Student: Which surface of this Actinomycetota thioesterase does the nanobody cover?

Target: MTEPQPTVADATTLESALTQLSLAEVSPILNQGFCESIQLDYLELTGDRVVARWDVGAHLYQPAGIVNGGVYCTVIETVISTGGTVWIGDRGHVVGVNNNTDFLRAVRTGTLTVTATPVHRGRTQQLWQAEIRDEQDRLVSRGQVRLANIEHTEQLAKG

Starting nanobody: QVQLVESGGGLVQAGGSLRLSCAASGSISDFFVTGWYRQAPGKQRELVAVIILGKIPLYADSVEGRSTISSDNAKNTVYLQLSSLKPEDTAVYYCNANTLSRRFFRLDDSYWGQGTQVTVSS

A model of the two together, with the target as the first chain:
Amino acid sequence: MTEPQPTVADATTLESALTQLSLAEVSPILNQGFCESIQLDYLELTGDRVVARWDVGAHLYQPAGIVNGGVYCTVIETVISTGGTVWIGDRGHVVGVNNNTDFLRAVRTGTLTVTATPVHRGRTQQLWQAEIRDEQDRLVSRGQVRLANIEHTEQLAKG
Amino acid sequence: QVQLVESGGGLVQAGGSLRLSCAASGSISDFFVTGWYRQAPGKQRELVAVIILGKIPLYADSVEGRSTISSDNAKNTVYLQLSSLKPEDTAVYYCNANTLSRRFFRLDDSYWGQGTQVTVSS
């Protein structure tokens, strides 16, 4: 007997169907808005680790023909915020409060990979770090983002 | 306050086609996922098709291959095209729209239309 694939056939609720989406299906959803220009392809997405990649093109350049440093800030912010959101789960949501990103190597072509991992997670804050590497595994950029945890009212009242 | 109004239902012969419309009183782009459910007499309401962010459709197996969901943000309307209709498709079809919670992939507010009857004669 063949189980139905992640369509809506067996789902009695929409949320159940959404949890069955693959990362390939989730990536376009997460790219809505500012990240539409970047088009991240999420390869791993958990509350403990986020890995994504994207292709570099001229639309991401600063005027000198290399990737704008702001792209690295945006990518690091986005993947860390997503990882922190997954980690906090039903307890609340997160907002970014600081981003410190270094730009270490000029890039014009190829595919870049970001890897984000937590440094510290507590009741009110999370600190994550991320590294961006090229196809030769050279460090292109690195950064840290601090997130504020905005928890569900019932949890806050207990504190 | 959001209102959803369905239209396009009616009587159709088996093998025919129908286009259902759901007009929203607010901006349809404010919803994370919109779509269609149906309920046949004596049965539970079931999901038919949804569109996520106006881009990503998901279909129930019962209509996959014979339905197309789309959205038109300028008209604040979501459409469901049904083809190769069968008597089993006879139901009241309901429009549904949901906002996204700040919690990952959780839904927040949910809005429903009044329904439009689709009857497929054999």
């Amino acid at each position: 007997m063949t189980e139905p694939q992640p369509t809506v056939a067996d789902a009695t609720t929409l949320e159940s169907a959404l949890t069955q989406l693959s990362l390939a299906e989730v990536s376009p959803i997460l790219n809505q808005g500012f990240c539409e220009s970047i088009q991240l392809d999420y390869l791993e997405l958990t509350g403990d680790r986020v890995v994504a990649r994207w292709d570099v093109g001229a639309h991401l350049y600063q005027p000198a023909g290399i990737v704008n440093g702001g792209v690295y800030c945006t990518v690091i912010e986005t993947v860390i915020s997503t990882g922190g959101t997954v980690w906090i789960g039903d307890r609340g949501h997160v907002v970014g409060v600081n981003n410190n990103t270094d730009f270490l190597r000029a890039v014009r072509t190829g595919t870049l990979t970001v890897t984000a991992t937590p440094v510290h997670r507590g009741r009110t804050q999370q600190l994550w770090q991320a590294e961006i590497r090229d196809e030769q595994d050279r460090l292109v950029s690195r950064g840290q983002v601090r997130l504020a945890n905005i928890e569900h009212t019932e949890q806050l009242a207990k504190g | 306050q959001v209102q959803l109004v369905e239209s396009g239902g009616g009587l159709v012969q088996a093998g025919g086609s129908l286009r259902l419309s759901c007009a929203a009183s607010g901006s349809i782009s404010d919803f994370f996922v919109t779509g269609w459910y149906r309920q046949a007499p004596g049965k539970q309401r079931e999901l038919v098709a949804v569109i996520i962010l106006g881009k990503i459709p998901l279909y129930a197996d019962s209509v996959e291959g014979r339905s197309t969901i789309s959205s038109d943000n300028a008209k604040n309307t979501v459409y469901l095209q049904l083809s190769s209709l069968k008597p089993e498709d006879t139901a009241v079809y309901y429009c549904n729209a949901n906002t996204l919670s700040r919690r990952f992939f959780r839904l927040d507010d949910s809005y429903w239309g009044q329904g439009t009857q689709v009857t497929v004669s054999s």

Tutor: The site spans the target's N-terminal loop, the helices that follow, and a neighboring patch around Asp90 and His93. Numbering runs sequentially along each chain, not by an antibody scheme. All structures and binding changes here are computed, not measured.

Student: The first trial is V33A, in CDR1. The starting design has no reliable placement, so binder Val33 has no contacts to assign. What happens?

Tutor: The change is predicted to be beneficial and is kept. Ala33 grazes target Leu14. A smaller side chain may let the binder settle, though that contact explains little.

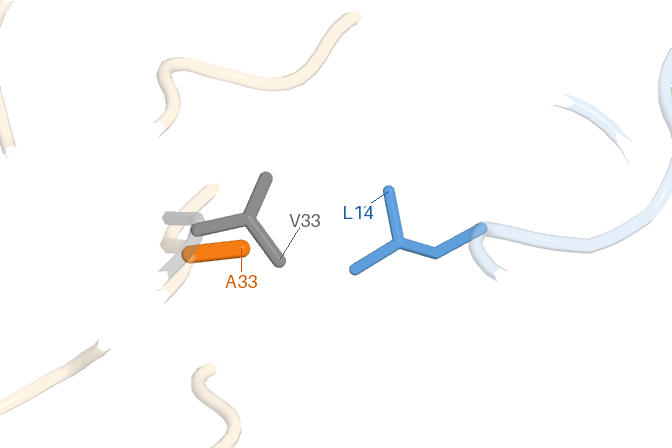
V33A beside target Leu14, with the old side chain gray, the new one orange and target residues blue. Dashes in these pictures mark polar contacts in a single prediction; a bond that most other predictions lack is treated as absent in the text.

Student: What about L53S, in CDR2? Binder Leu53 rests against target Ile29 and Gln32.

Tutor: It brings a large predicted gain and is carried forward. Ser53 retains only target Gln32, a plausible partner for a small polar residue. Binder Phe32 and Gln44 gain target Leu14 and Thr12, while binder Tyr37, Val50 and Leu58 lose contacts and binder Glu46 nears the like-charged target Asp10. The benefit may come from this wider resettling.

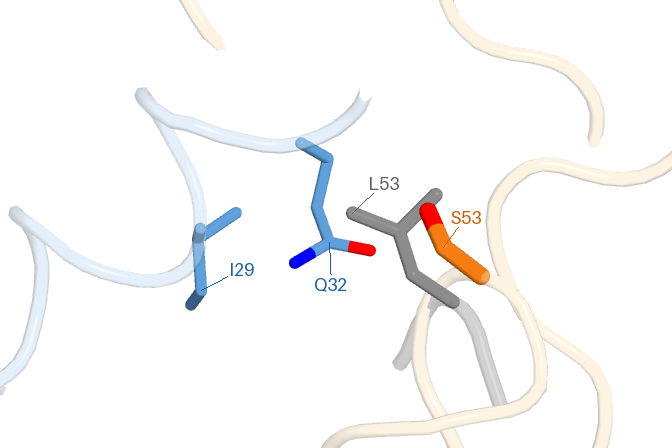
L53S with target Ile29 and Gln32.

Student: In CDR3, Phe104 lies against target Leu45, Thr85 and Val86. How does F104M do?

Tutor: It underperforms the best design so far in silico. Met104 reaches only target Thr85. A flexible chain probably fills this largely hydrophobic patch less well than a ring.

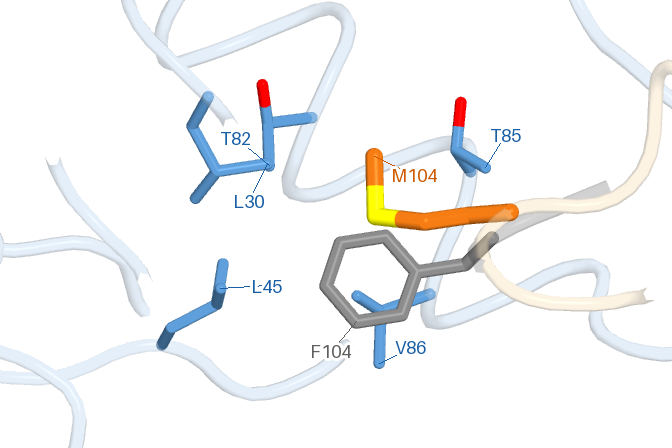
F104M among target Leu45, Thr85 and Val86.

Student: And I56V? This CDR2 isoleucine contacts target Pro28, Ile29 and Gln32.

Tutor: The predicted loss is large. Val56 only skims target Ile29 and Gln32, and binder Phe104 leaves target Val86. Isoleucine's extra carbon seems necessary to reach the surface.

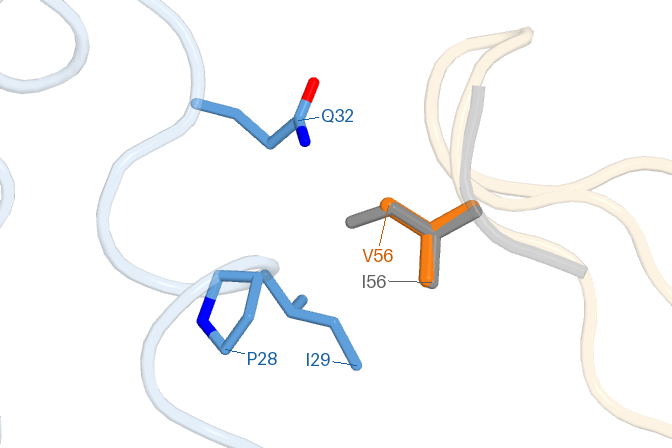
I56V facing target Pro28, Ile29 and Gln32.

Student: Binder Phe105, in CDR3, meets target Leu18, Val26, Ile29 and Leu30. What does F105L do?

Tutor: It is predicted to strengthen binding and joins V33A/L53S. Leu105 lightly touches target Glu15, Leu18, Val26 and Leu30, and binder Phe104 loses target Thr85. These lighter contacts don't explain the gain; perhaps the ring is slightly too bulky.

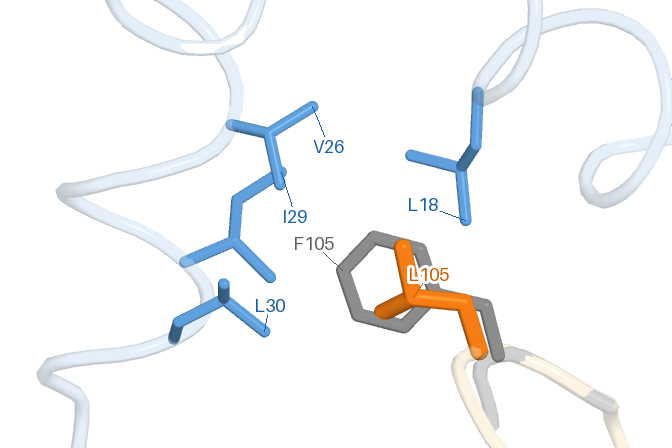
F105L near target Leu18, Val26, Ile29 and Leu30.

Student: How about L58K? Leu58, in CDR2, sits against target Pro6 and Val8.

Tutor: That is predicted to be deleterious. Lys58 forms a salt bridge with target Glu25, and the pose shifts. Binder Ala33 and Val50 gain target Leu14, but binder Phe32 leaves it for target Leu18, and binder Tyr37 loses its hydrogen bond to that same Leu14's backbone. The charge pair apparently cannot repay the disruption.

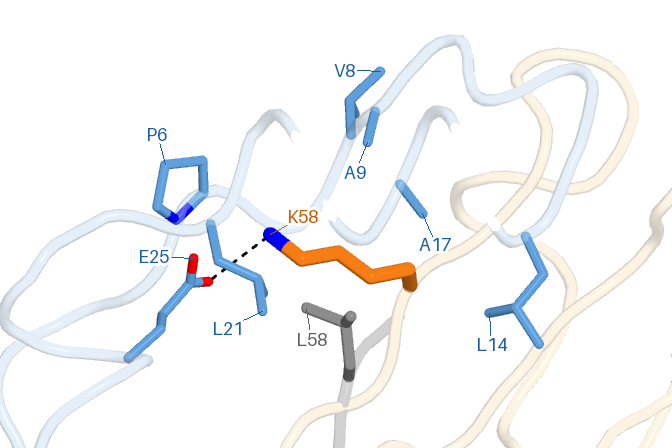
L58K with target Pro6, Val8 and Glu25.

Student: What does I56V do with Leu105 in place? Binder Ile56 still contacts target Pro28, Ile29 and Gln32.

Tutor: It gives a predicted loss. Val56 holds only target Pro28, although binder Tyr59 gains a backbone hydrogen bond with target Pro6. On either background, valine looks too short.

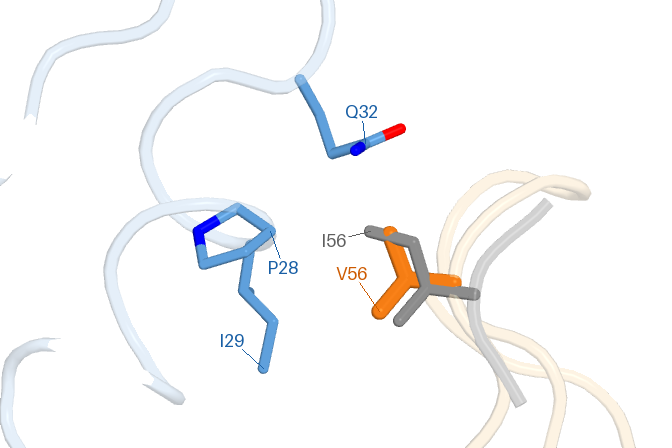
I56V on the Leu105 background, beside target Pro28, Ile29 and Gln32.

Student: Arg103, in CDR3, leans on target Asp90. What comes of R103S?

Tutor: It is predicted to weaken binding sharply. Ser103 touches target His93 instead. Binder Arg106 loses its salt bridge with target Asp90, and binder Phe104 loses target Leu45 and Val86. The long, positive arginine may position the loop beside that aspartate.

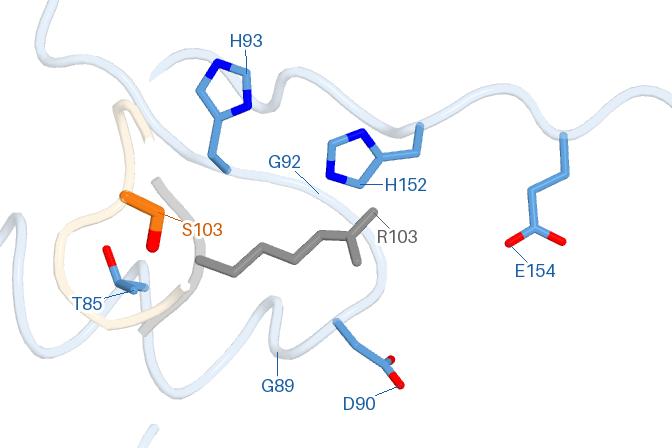
R103S near target Asp90 and His93.

Student: Back in CDR1, Phe32 touches target Leu14 and Ile29. How does F32Y fare?

Tutor: It underperforms in silico. Tyr32 just brushes target Ile29, though binder Ser53 gains a hydrogen bond to target Gln32. The added hydroxyl probably suits these nonpolar neighbors poorly.

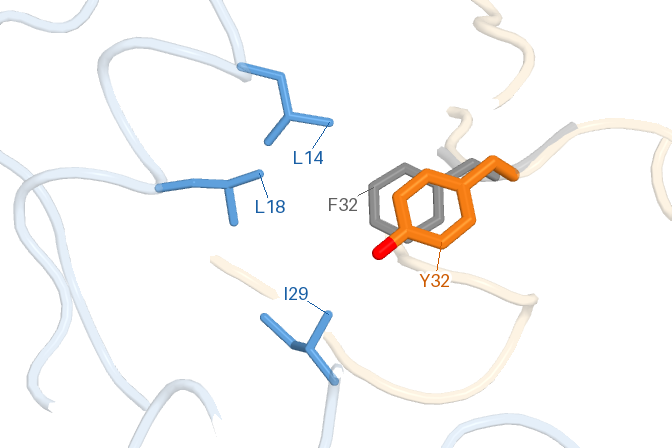
F32Y with target Leu14, Leu18 and Ile29.

Student: And F32I, replacing that same ring against target Leu14 and Ile29?

Tutor: A large predicted loss follows. Ile32 keeps only target Ile29, and the pose shifts. Binder Ala33 and Val50 pick up target Leu14, but binder Gln44 loses target Thr12 and binder Leu47 loses its backbone hydrogen bond with target Ala11. Shape seems to matter as well as hydrophobicity.

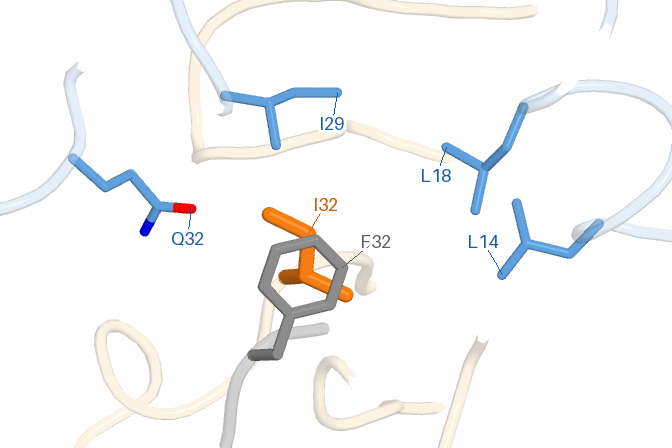
F32I near target Leu14, Ile29 and Gln32.

Student: What if binder Arg103, the neighbor of target Asp90, becomes proline, in R103P?

Tutor: The change is predicted to be strongly deleterious. Pro103 grazes target Thr85. Binder Arg102 loses its hydrogen bond to target His93, and binder Leu47 and Phe104 lose target Leu14 and Leu45. Proline removes the charge and may also distort the loop.

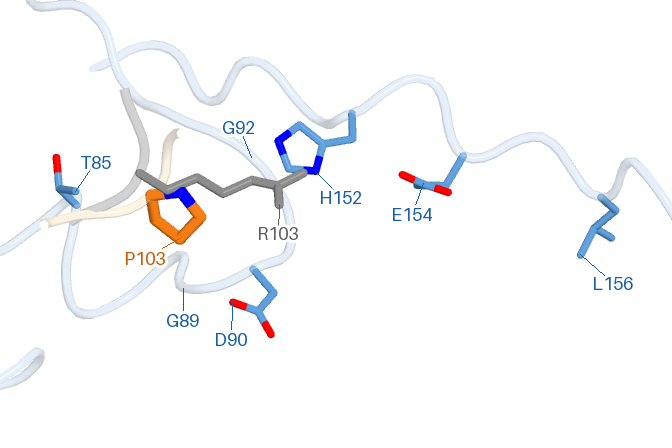
R103P beside target Thr85 and Asp90.

Student: R103G removes the side chain that meets target Asp90. What is the outcome?

Tutor: It is predicted to weaken binding. Gly103 makes faint contact with target Thr85, and binder Leu47 leaves target Leu14. The missing arginine contact probably costs it, though flexibility may soften the loss relative to serine or proline.

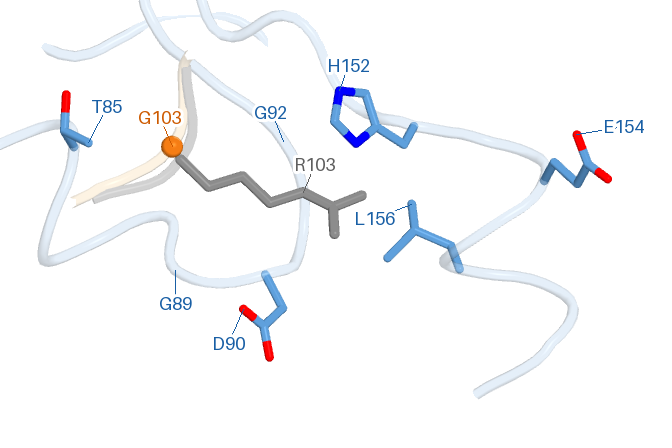
R103G near target Thr85 and Asp90.

Student: And R103W, putting a large aromatic where the binder's arginine touches target Asp90?

Tutor: It underperforms badly in silico. Trp103 lies against target His93 and Val95, while binder Arg102 loses its hold on that histidine. Binder Arg106 gains a hydrogen bond to the backbone of target Gly89, yet bulk apparently cannot replace arginine.

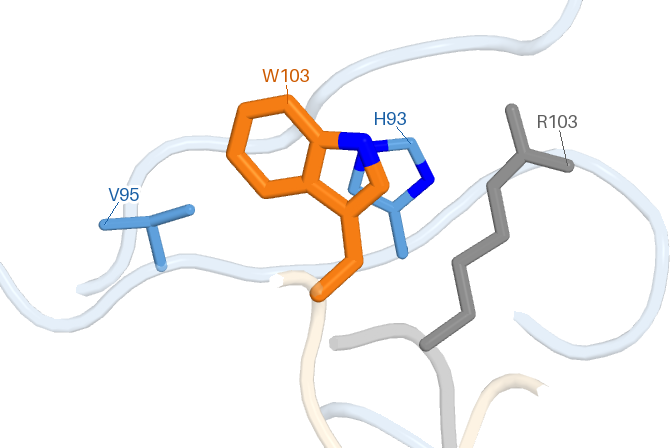
R103W with target His93 and Val95, the old binder laid onto the new pose.

Student: Binder Phe104 now contacts target Leu30, Leu45 and Val86. What does F104E do?

Tutor: The predicted loss is large, and the binder can no longer be placed reliably. Burying a carboxylate among those hydrophobic side chains would probably be costly.

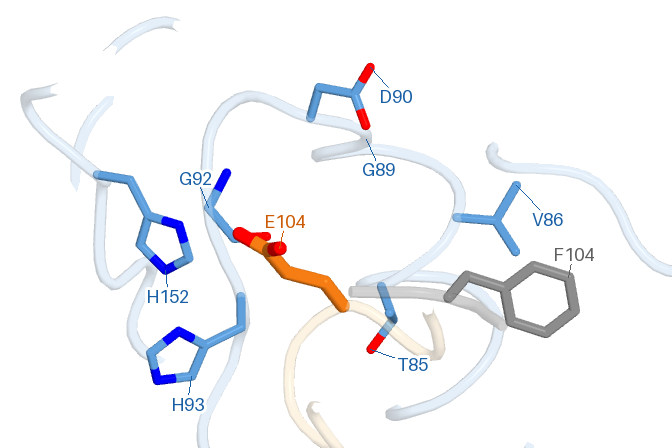
F104E laid onto the earlier design's pose, near target Thr85, Val86 and Asp90.

Student: How does L58F fare, where the binder's leucine meets target Pro6 and Val8?

Tutor: It is predicted to weaken binding substantially. Phe58 contacts target Leu21 instead. Despite new contacts elsewhere, binder Phe32 loses target Leu14, binder Gln44 loses target Thr12, and binder Leu47 loses its backbone bond with target Ala11. Like lysine, the ring seems to unsettle the N-terminal loop contacts.

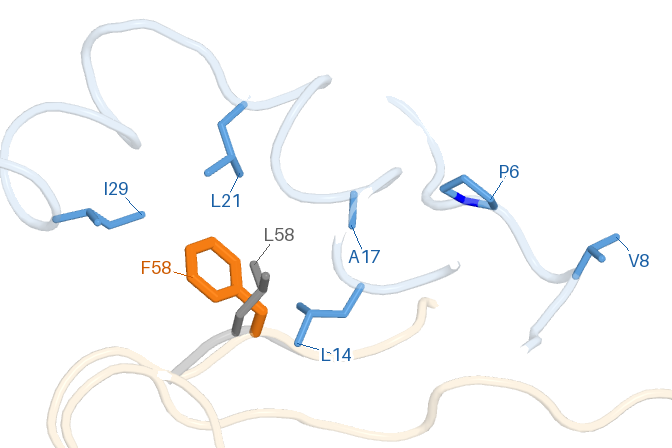
L58F with target Pro6, Val8 and Leu21.

Student: Leu107, in CDR3, rests on target Leu14 and Glu15, and its backbone hydrogen-bonds to that glutamate. What about L107Q?

Tutor: It is predicted to be highly deleterious. Gln107 only skims both residues, and the hydrogen bond disappears. Binder Leu47, Arg102 and Phe104 also lose contacts. A polar amide is probably a poor cover for target Leu14.

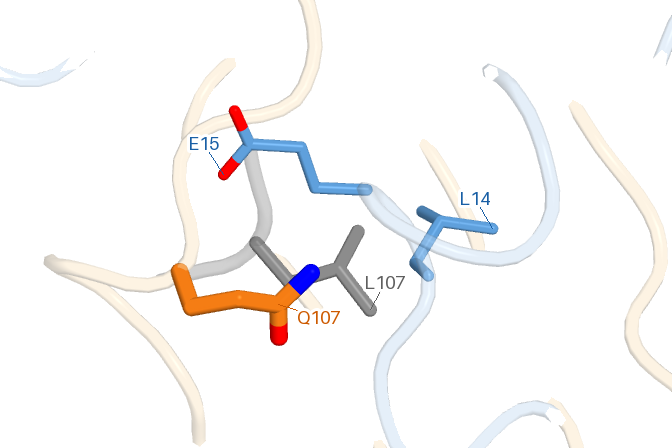
L107Q beside target Leu14 and Glu15.

Student: What does F32R do to the binder position lying against target Leu14 and Ile29?

Tutor: It gives a predicted loss. Arg32 finds no lasting target contact, although binder Val50 gains target Leu14 and binder Ser53 and Tyr59 gain hydrogen bonds. This nonpolar spot seems to offer a charge nothing.

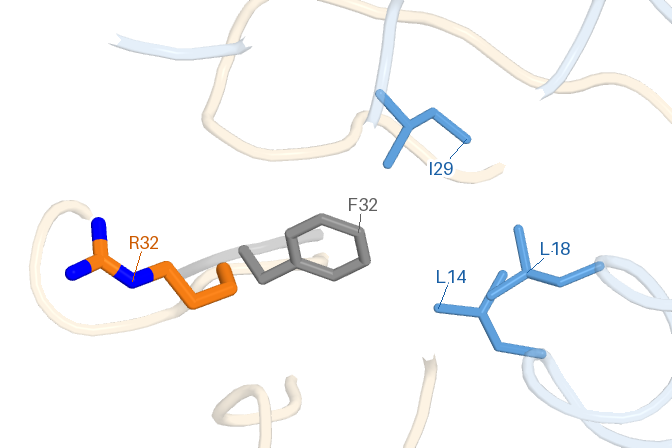
F32R near target Leu14, Leu18 and Ile29.

Student: Which design is best overall?

Tutor: V33A/L53S/F105L, with a large predicted gain over the start and a confidently modelled interface.

Final nanobody: QVQLVESGGGLVQAGGSLRLSCAASGSISDFFATGWYRQAPGKQRELVAVIISGKIPLYADSVEGRSTISSDNAKNTVYLQLSSLKPEDTAVYYCNANTLSRRFLRLDDSYWGQGTQVTVSS

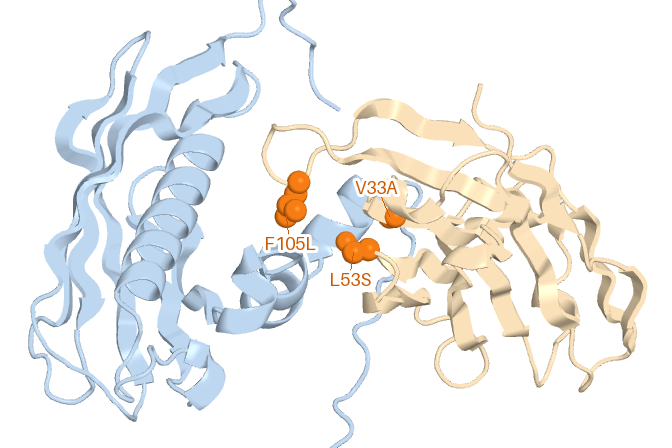
The whole final complex, with the target pale blue, the binder pale orange and side chains differing from the start as orange spheres.

Student: So what does this target want from a binder?

Tutor: The predictions favor well-fitted hydrophobic side chains. Binder Phe32 and Leu107 cover target Leu14, binder Ile56 spans target Pro28, Ile29 and Gln32, binder Leu58 meets target Pro6 and Val8, and binder Phe104 sits against target Leu30, Leu45 and Val86. Beside target Asp90, they favor arginine at binder position 103 over every alternative tried.

The modelled interface also uses hydrogen bonds from binder Leu47, Tyr59 and Asp61 to the target's N-terminal backbone, and salt bridges from binder Lys55 and Arg106 to target Glu36 and Asp90, though no trial changes those residues.

Smaller side chains are favored at binder positions 33, 53 and 105: alanine, serine and leucine. Elsewhere, the predictions argue against shortening Ile56, enlarging Leu58, replacing the phenylalanines at 32 and 104, or putting polar or charged groups at 32, 58, 104 or 107.